# A minibinder on a bacterial cupin

The surface this binder covers is a patch of strands and loops, where aromatic side chains lie among acidic ones. It belongs to a bacterial cupin domain-containing protein.

Target: MPHSIAADARHETGHIFAPSGHATDQELIEILASHDGMRIERIVSHGQCSPDGFWYDQDEDEWVLLLSGAAAIAFACDESLQELKPGDYLLIPAGKRHRVAWTSPQEATVWLAIFSSQPLIATKQAEK

Starting binder, 63 residues: MSEIQKEIVDFFERVYKKNESKLKKNPRAERYYKSMLKQAKESPESAIEQFKVFKEFVKKYLQ

Predicted structure:
């Protein structure tokens, strides 16, 4: 008797560092979980970055963690780069224009990203 | 919107509609598209600039 997907959906496992086996001219992007207002993505980069002239301008808050590799994010409002090393995370509010300036071409960069259509509230700010 | 701005926005929307299922399976492409469309609606100058970026988007995600 086959188990329904609904019966197994609440206890699913995966491995954030699972190898990528597809062509790598683009990043690997997998939705790990989602609902109408939120999604969780695993992203694997190998040197990809945002095209020249492009800025993300999204209606979602984005919380992103770099798990391995190296990358930098540029924000349109300043000229400095936010460099990221493993363990670094940041919250990019909706509407904040940004782009991926670079990802390491020498190793896989693995990201965990959470996108939310409802505002994400920082824990320290929420305690006040 | 100006006439050229409206033509560019309409073109983006037609390309999206034609490729909707492929684009919805790629969250990166979806975010690029929505960002380009929003910026194209800001001014005729921005729409022309986004049209140049859109050509690279098509090459990368729709070819």

Every structure and binding effect described here is computed, not measured. Each trial alters the binder and is compared with the working design, the best so far. Only predicted improvements carry forward.

## Helix 2 and the target's charged residues

Problem: Binder Lys38, in helix 2, forms salt bridges with target Asp57 and Asp59. Is Lys38→Arg predicted to enhance binding?

Solution: No, predicted binding is unaltered. Arginine keeps both bridges and adds a hydrogen bond to the Asp57 backbone. Either positive side chain seems to serve.

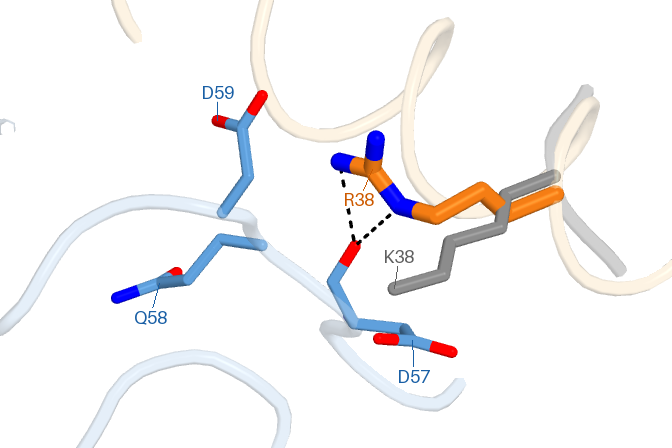
Lys38→Arg beside target Asp57 and Asp59, with the old side chain gray, the new one orange and target residues blue. Each close-up shows one of several predicted models, with close polar atoms joined by dashes; some don't hold up in repeat predictions, and the text doesn't count them.

Problem: Binder Arg31 rests against target Tyr56 and Phe115, hydrogen-bonds to Gln58 and pairs with Glu62, near the like-charged Arg39. Should Arg31→Pro make the binder stick better?

Solution: No, predicted binding is much worse. Proline only grazes target Arg39, and binder Ser35 loses target Phe54. Besides giving up contacts, proline probably strains the helix, having no backbone hydrogen to donate.

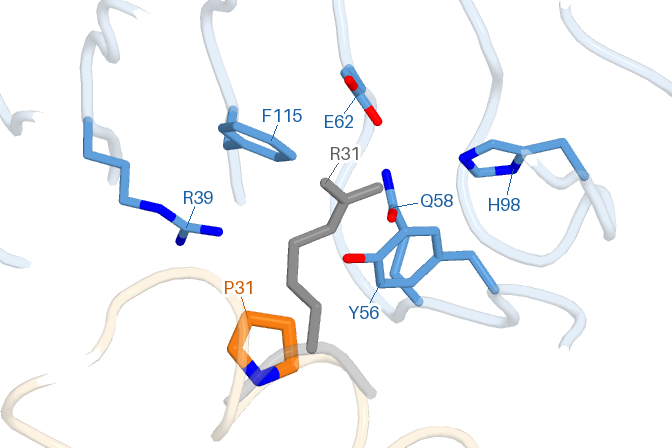
Arg31→Pro with target Arg39, Tyr56, Glu62 and Phe115.

Problem: With Arg31 again bridging to target Glu62 and lying on the aromatic rings, is Arg31→Met a predicted gain, loss or neutral change?

Solution: Neutral. Methionine lies against target Tyr56, Gln58 and Phe115, while binder Arg28 switches from target Glu27 to Glu41. Packing from a long side chain may matter more here than charge.

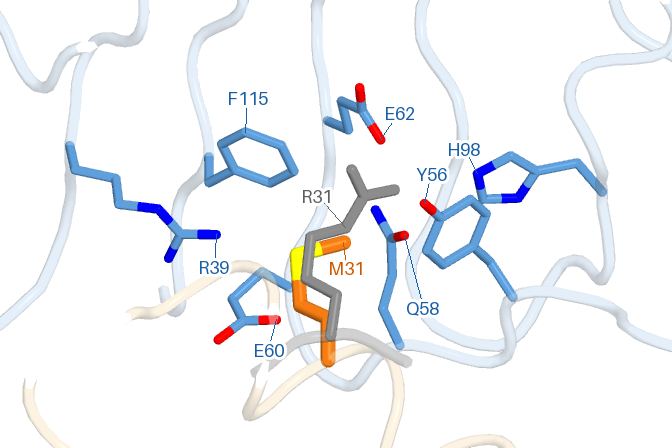
Arg31→Met with target Tyr56, Gln58, Glu62 and Phe115.

## Helices 3 and 1

Problem: Binder Val53, in helix 3, touches target Phe54. What is the call on Val53→Ile: keep, cut or indifferent?

Solution: Keep; predicted binding improves greatly, and Ile53 enters the working design. Isoleucine reaches target Gly53 as well as Phe54, so its extra carbon probably fills space against this loop.

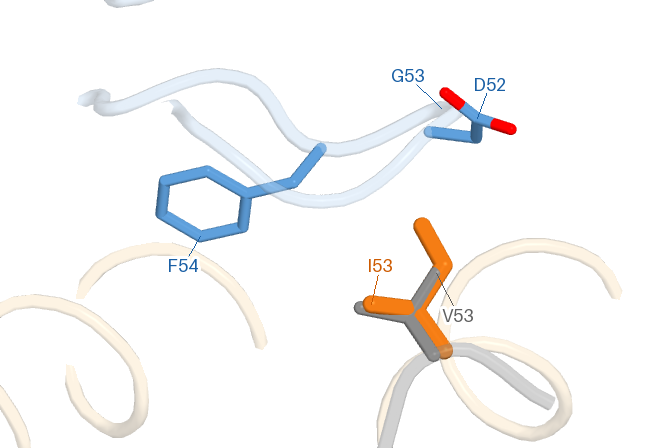
Val53→Ile beside target Gly53 and Phe54.

Problem: Binder Phe51, also in helix 3, has no lasting contact with the target. Does Phe51→Tyr enhance predicted binding?

Solution: No, it is essentially unchanged. Tyrosine finds no steady partner on the target either, so its hydroxyl apparently adds nothing.

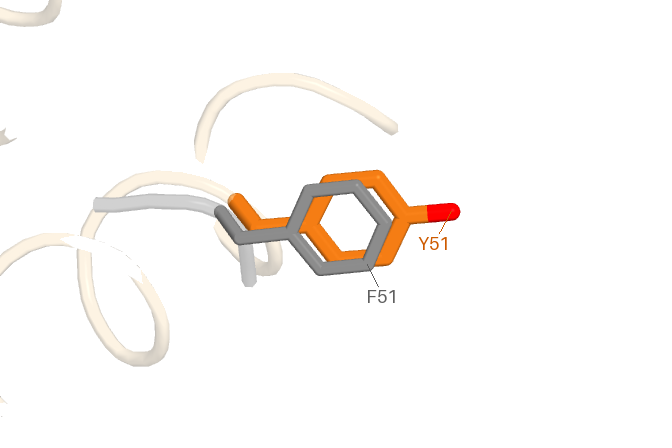
Phe51→Tyr, with no target residue near enough to draw.

Problem: Binder Lys17, in helix 1, makes no persistent target contact. Would Lys17→Arg be expected to tighten the hold?

Solution: No, predicted binding stays roughly level. Arginine preserves the charge and also stays clear of the target. Elsewhere, the backbone of binder Lys60 gains a hydrogen bond to target Gln26, without evident benefit.

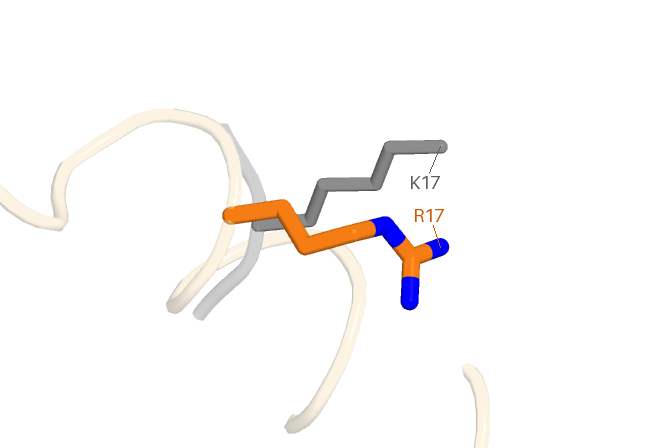
Lys17→Arg, with no target residue within drawing range.

## Around the target's aromatic loop

Problem: Binder Arg28, early in helix 2, pairs with target Glu27, touches Ile29 and hydrogen-bonds to Tyr56. How should Arg28→Phe be labelled: gain, loss or neutral?

Solution: A large predicted loss. The ring touches all three residues but can form neither the salt bridge nor the hydrogen bond. Packing alone seems a poor substitute.

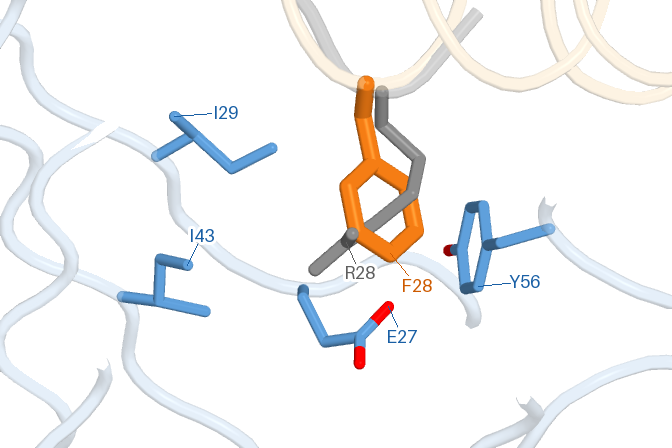
Arg28→Phe with target Glu27, Ile29 and Tyr56.

Problem: Binder Gln39, in helix 2, hydrogen-bonds to the backbone of target Trp55 and touches Asp57 and Arg97. Keep, cut or indifferent on Gln39→Asp?

Solution: Cut; predicted binding worsens. Aspartate bridges to target Arg97, but binder Glu42 loses its own bridge there. The backbone bond also goes, and a negative charge now sits near target Asp57, a likely source of repulsion.

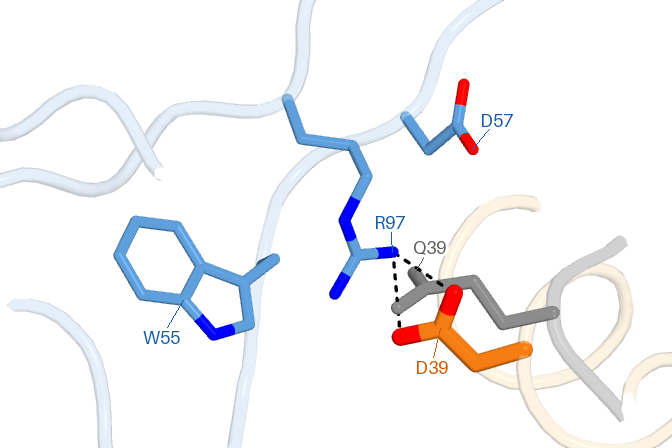
Gln39→Asp with target Trp55, Asp57 and Arg97.

Problem: In helix 3, binder Pro44 has no steady target contact, while Ile53 lies against target Gly53 and Phe54. Is Pro44→Glu/Ile53→Leu predicted to enhance binding?

Solution: Yes, and both join the working design. Leucine touches the same two residues and glutamate has no steady partner, so the contacts do not explain the gain. Neither replacement can be credited alone.

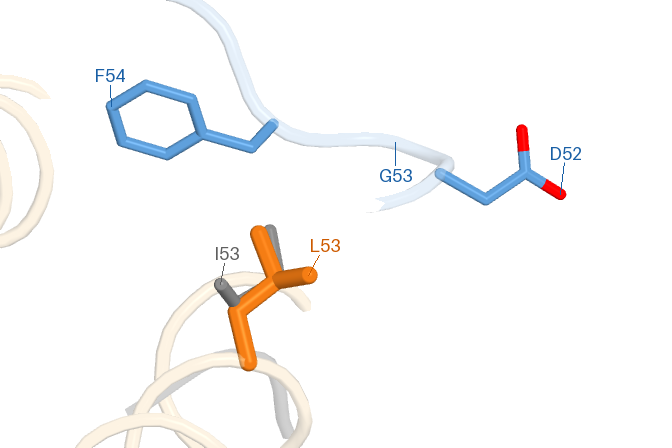
Ile53→Leu beside target Asp52, Gly53 and Phe54.

Problem: Binder Tyr32, in helix 2, leans on target Pro51 and Phe54. Should Tyr32→Val make the binder stick better?

Solution: No, predicted binding stays about where it was. Valine keeps target Phe54 and exchanges Pro51 for Tyr56, suggesting that this position does not require a ring.

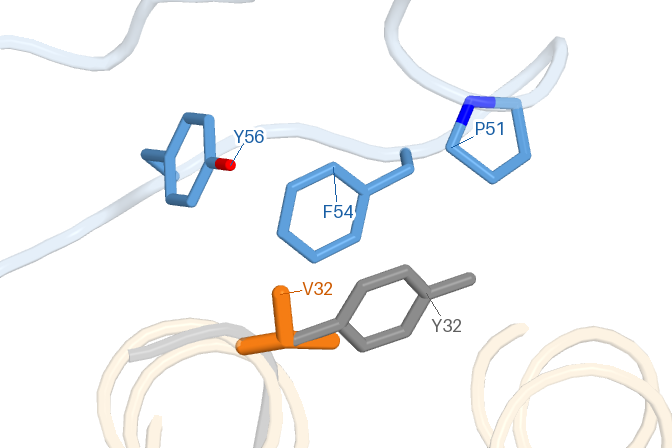
Tyr32→Val with target Pro51, Phe54 and Tyr56.

Problem: Binder Ser35, midway along helix 2, nestles against target Phe54, Tyr56 and Asp57 and hydrogen-bonds to the Asp57 backbone. Is Ser35→Thr a gain, a loss or neutral?

Solution: A large predicted loss. Threonine bonds to the backbone of target Trp55 and Asp57 but leaves Phe54 and Tyr56, while binder Gln39 loses its bond to Trp55. The added methyl probably crowds a tight site.

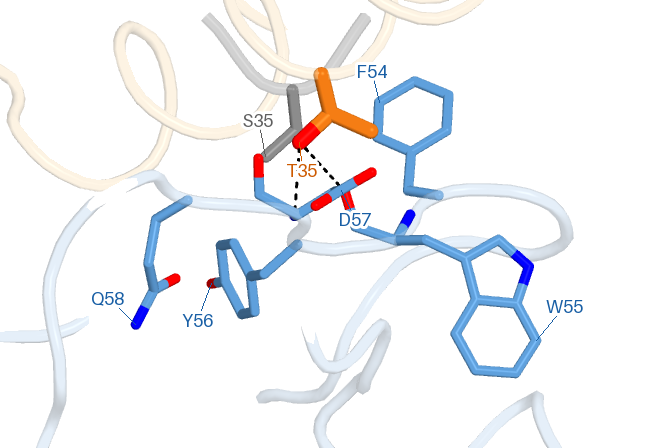
Ser35→Thr with target Phe54, Trp55, Tyr56 and Asp57.

Problem: Binder Tyr32 still rests on target Pro51 and Phe54. What is the call on Tyr32→Leu?

Solution: Cut; predicted binding worsens sharply. Leucine touches target Phe54 and Tyr56, just as the tolerated valine does, so its own contacts do not explain the drop. Binder Ser35 loses target Phe54, hinting that leucine's shape disturbs its neighbour.

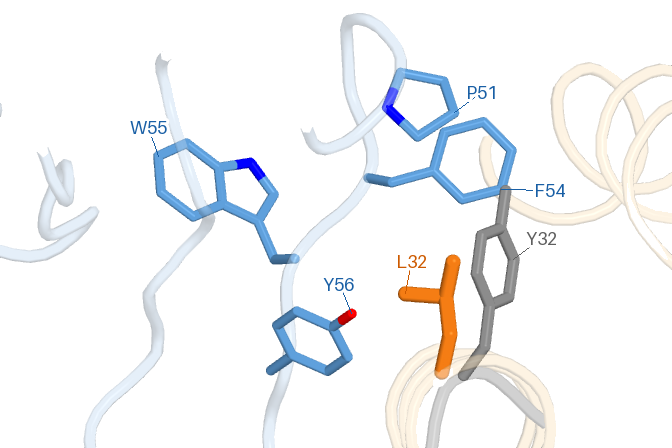
Tyr32→Leu with target Pro51, Phe54 and Tyr56.

Problem: Binder Arg28 engages target Glu27, Ile29 and Tyr56. Does Arg28→Tyr enhance predicted binding?

Solution: No, it greatly reduces it. Tyrosine touches target Ile29 and Tyr56 without restoring either polar link. Binder Arg31 also leaves target Tyr56, Gln58 and Glu62 and pairs with Glu41. Both rings tried at position 28 seem unable to replace a flexible, positive side chain.

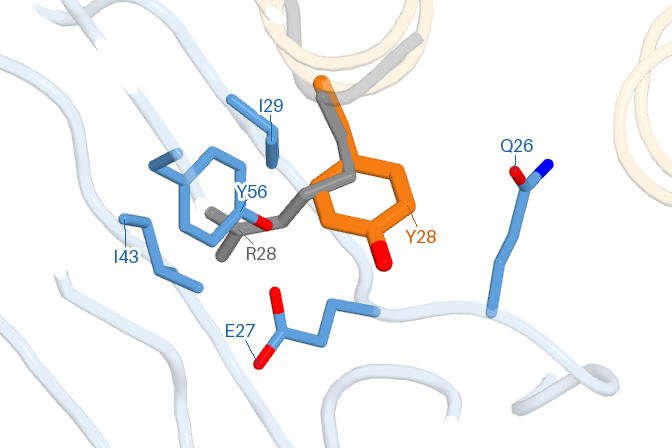
Arg28→Tyr with target Glu27, Ile29 and Tyr56.

Problem: Given binder Tyr32's contacts with target Pro51 and Phe54, would Tyr32→Met be expected to strengthen the hold?

Solution: Yes, predicted binding improves, and Met32 joins the working design. Methionine keeps both partners and adds target Tyr56. Its flexible, unbranched chain may be what lets it span all three, where tyrosine, valine and leucine each reach two.

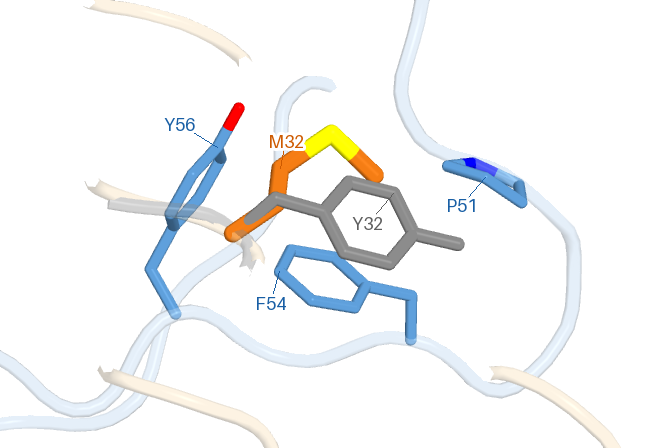
Tyr32→Met with target Pro51, Phe54 and Tyr56.

## The target's polar patches

Problem: Binder Glu42, late in helix 2, pairs with target Arg97 but sits near the like-charged Asp57. Gain, loss or neutral for Glu42→Lys?

Solution: Neutral, by prediction. Lysine pairs with target Asp57 instead. With both charges on offer, one salt bridge seems to stand in for the other.

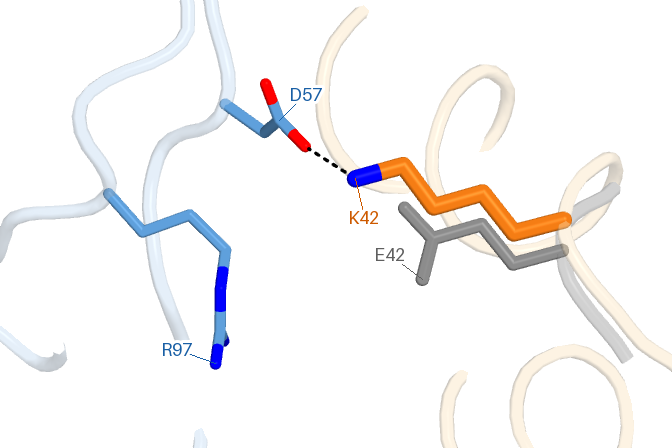
Glu42→Lys with target Asp57 and Arg97.

Problem: Binder Lys38 bridges to target Asp57 and Asp59. Keep, cut or indifferent on Lys38→Glu?

Solution: Cut; predicted binding worsens. Glutamate loses both bridges and merely brushes target Asp57. Together with the tolerance for arginine, this suggests that the acidic pair prefers a positive partner.

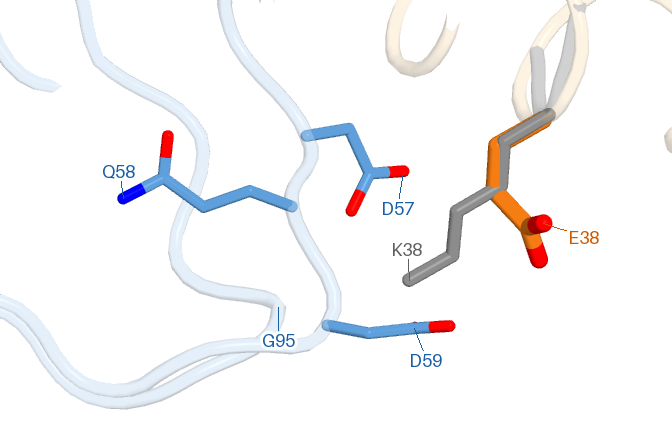
Lys38→Glu beside target Asp57 and Asp59.

Problem: Binder Tyr61, near the end of helix 3, lies against target Gln26. Is Tyr61→Phe predicted to enhance binding?

Solution: No, predicted binding is unaltered. Phenylalanine makes the same contact, so the hydroxyl appears dispensable.

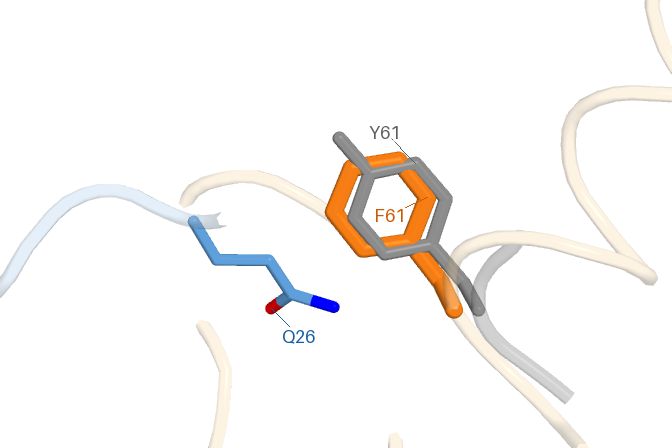
Tyr61→Phe beside target Gln26.

Problem: Next door, binder Lys60 only skims target Asp25 and Gln26. Should Lys60→Arg make the binder stick better?

Solution: No, predicted binding hardly moves. Arginine hydrogen-bonds to the backbone of target Asp25 and, through its own backbone, to Gln26. Such bonds at the rim may do little more than replace bonds to water.

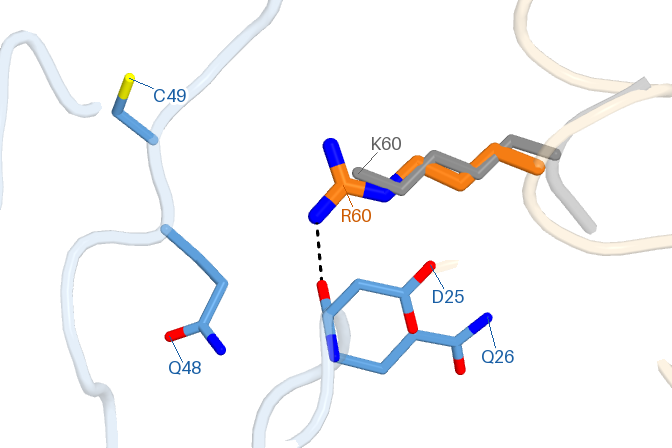
Lys60→Arg beside target Asp25 and Gln26.

Problem: Binder Ser35 fits against target Phe54, Tyr56 and Asp57, while Glu42 pairs with target Arg97. Is Ser35→His/Glu42→Ile a gain, a loss or neutral?

Solution: A large predicted loss. The binder cannot be placed reliably, so no new contacts can be read. Crowding by histidine would fit the threonine result, but isoleucine also removes a charge, and the two effects cannot be separated.

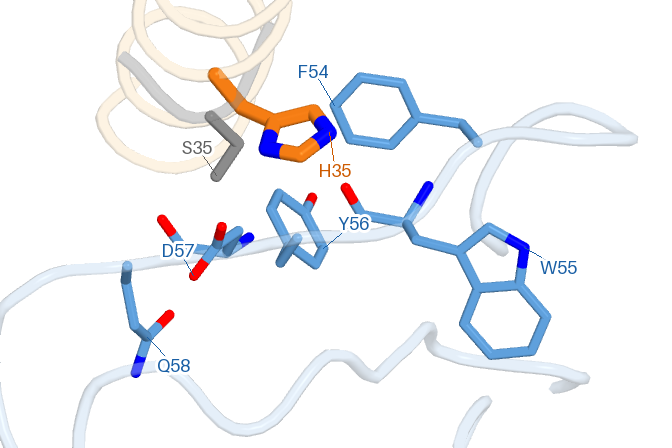
Ser35→His with target Phe54, Trp55, Tyr56 and Asp57.

## The whole interface

The best design carries Tyr32→Met/Pro44→Glu/Val53→Leu. Its interface is modelled with confidence, and it is predicted to bind far better than the starting binder.

Final binder: MSEIQKEIVDFFERVYKKNESKLKKNPRAERMYKSMLKQAKESEESAIEQFKLFKEFVKKYLQ

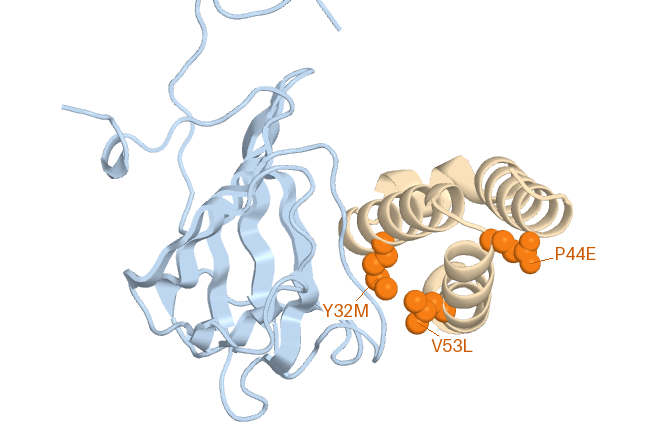
The final complex, with the target pale blue, the binder pale orange and side chains that differ from the start as orange spheres.

The predictions favor close nonpolar packing around target Phe54, with methionine at binder position 32 and isoleucine or leucine at 53, the latter tried only alongside Glu44. Along helix 2, they favor arginine at 28, a long arginine or methionine at 31, and lysine or arginine at 38, facing the target's aspartates. Small Ser35 and neutral Gln39 hold the target loop's backbone. Position 42 accepts either charge, and conservative replacements at 17, 51, 60 and 61 make little difference.

On the binder, the predictions argue against aromatic rings at 28, proline at 31, leucine at 32, extra bulk at 35 and negative charge at 38 or 39.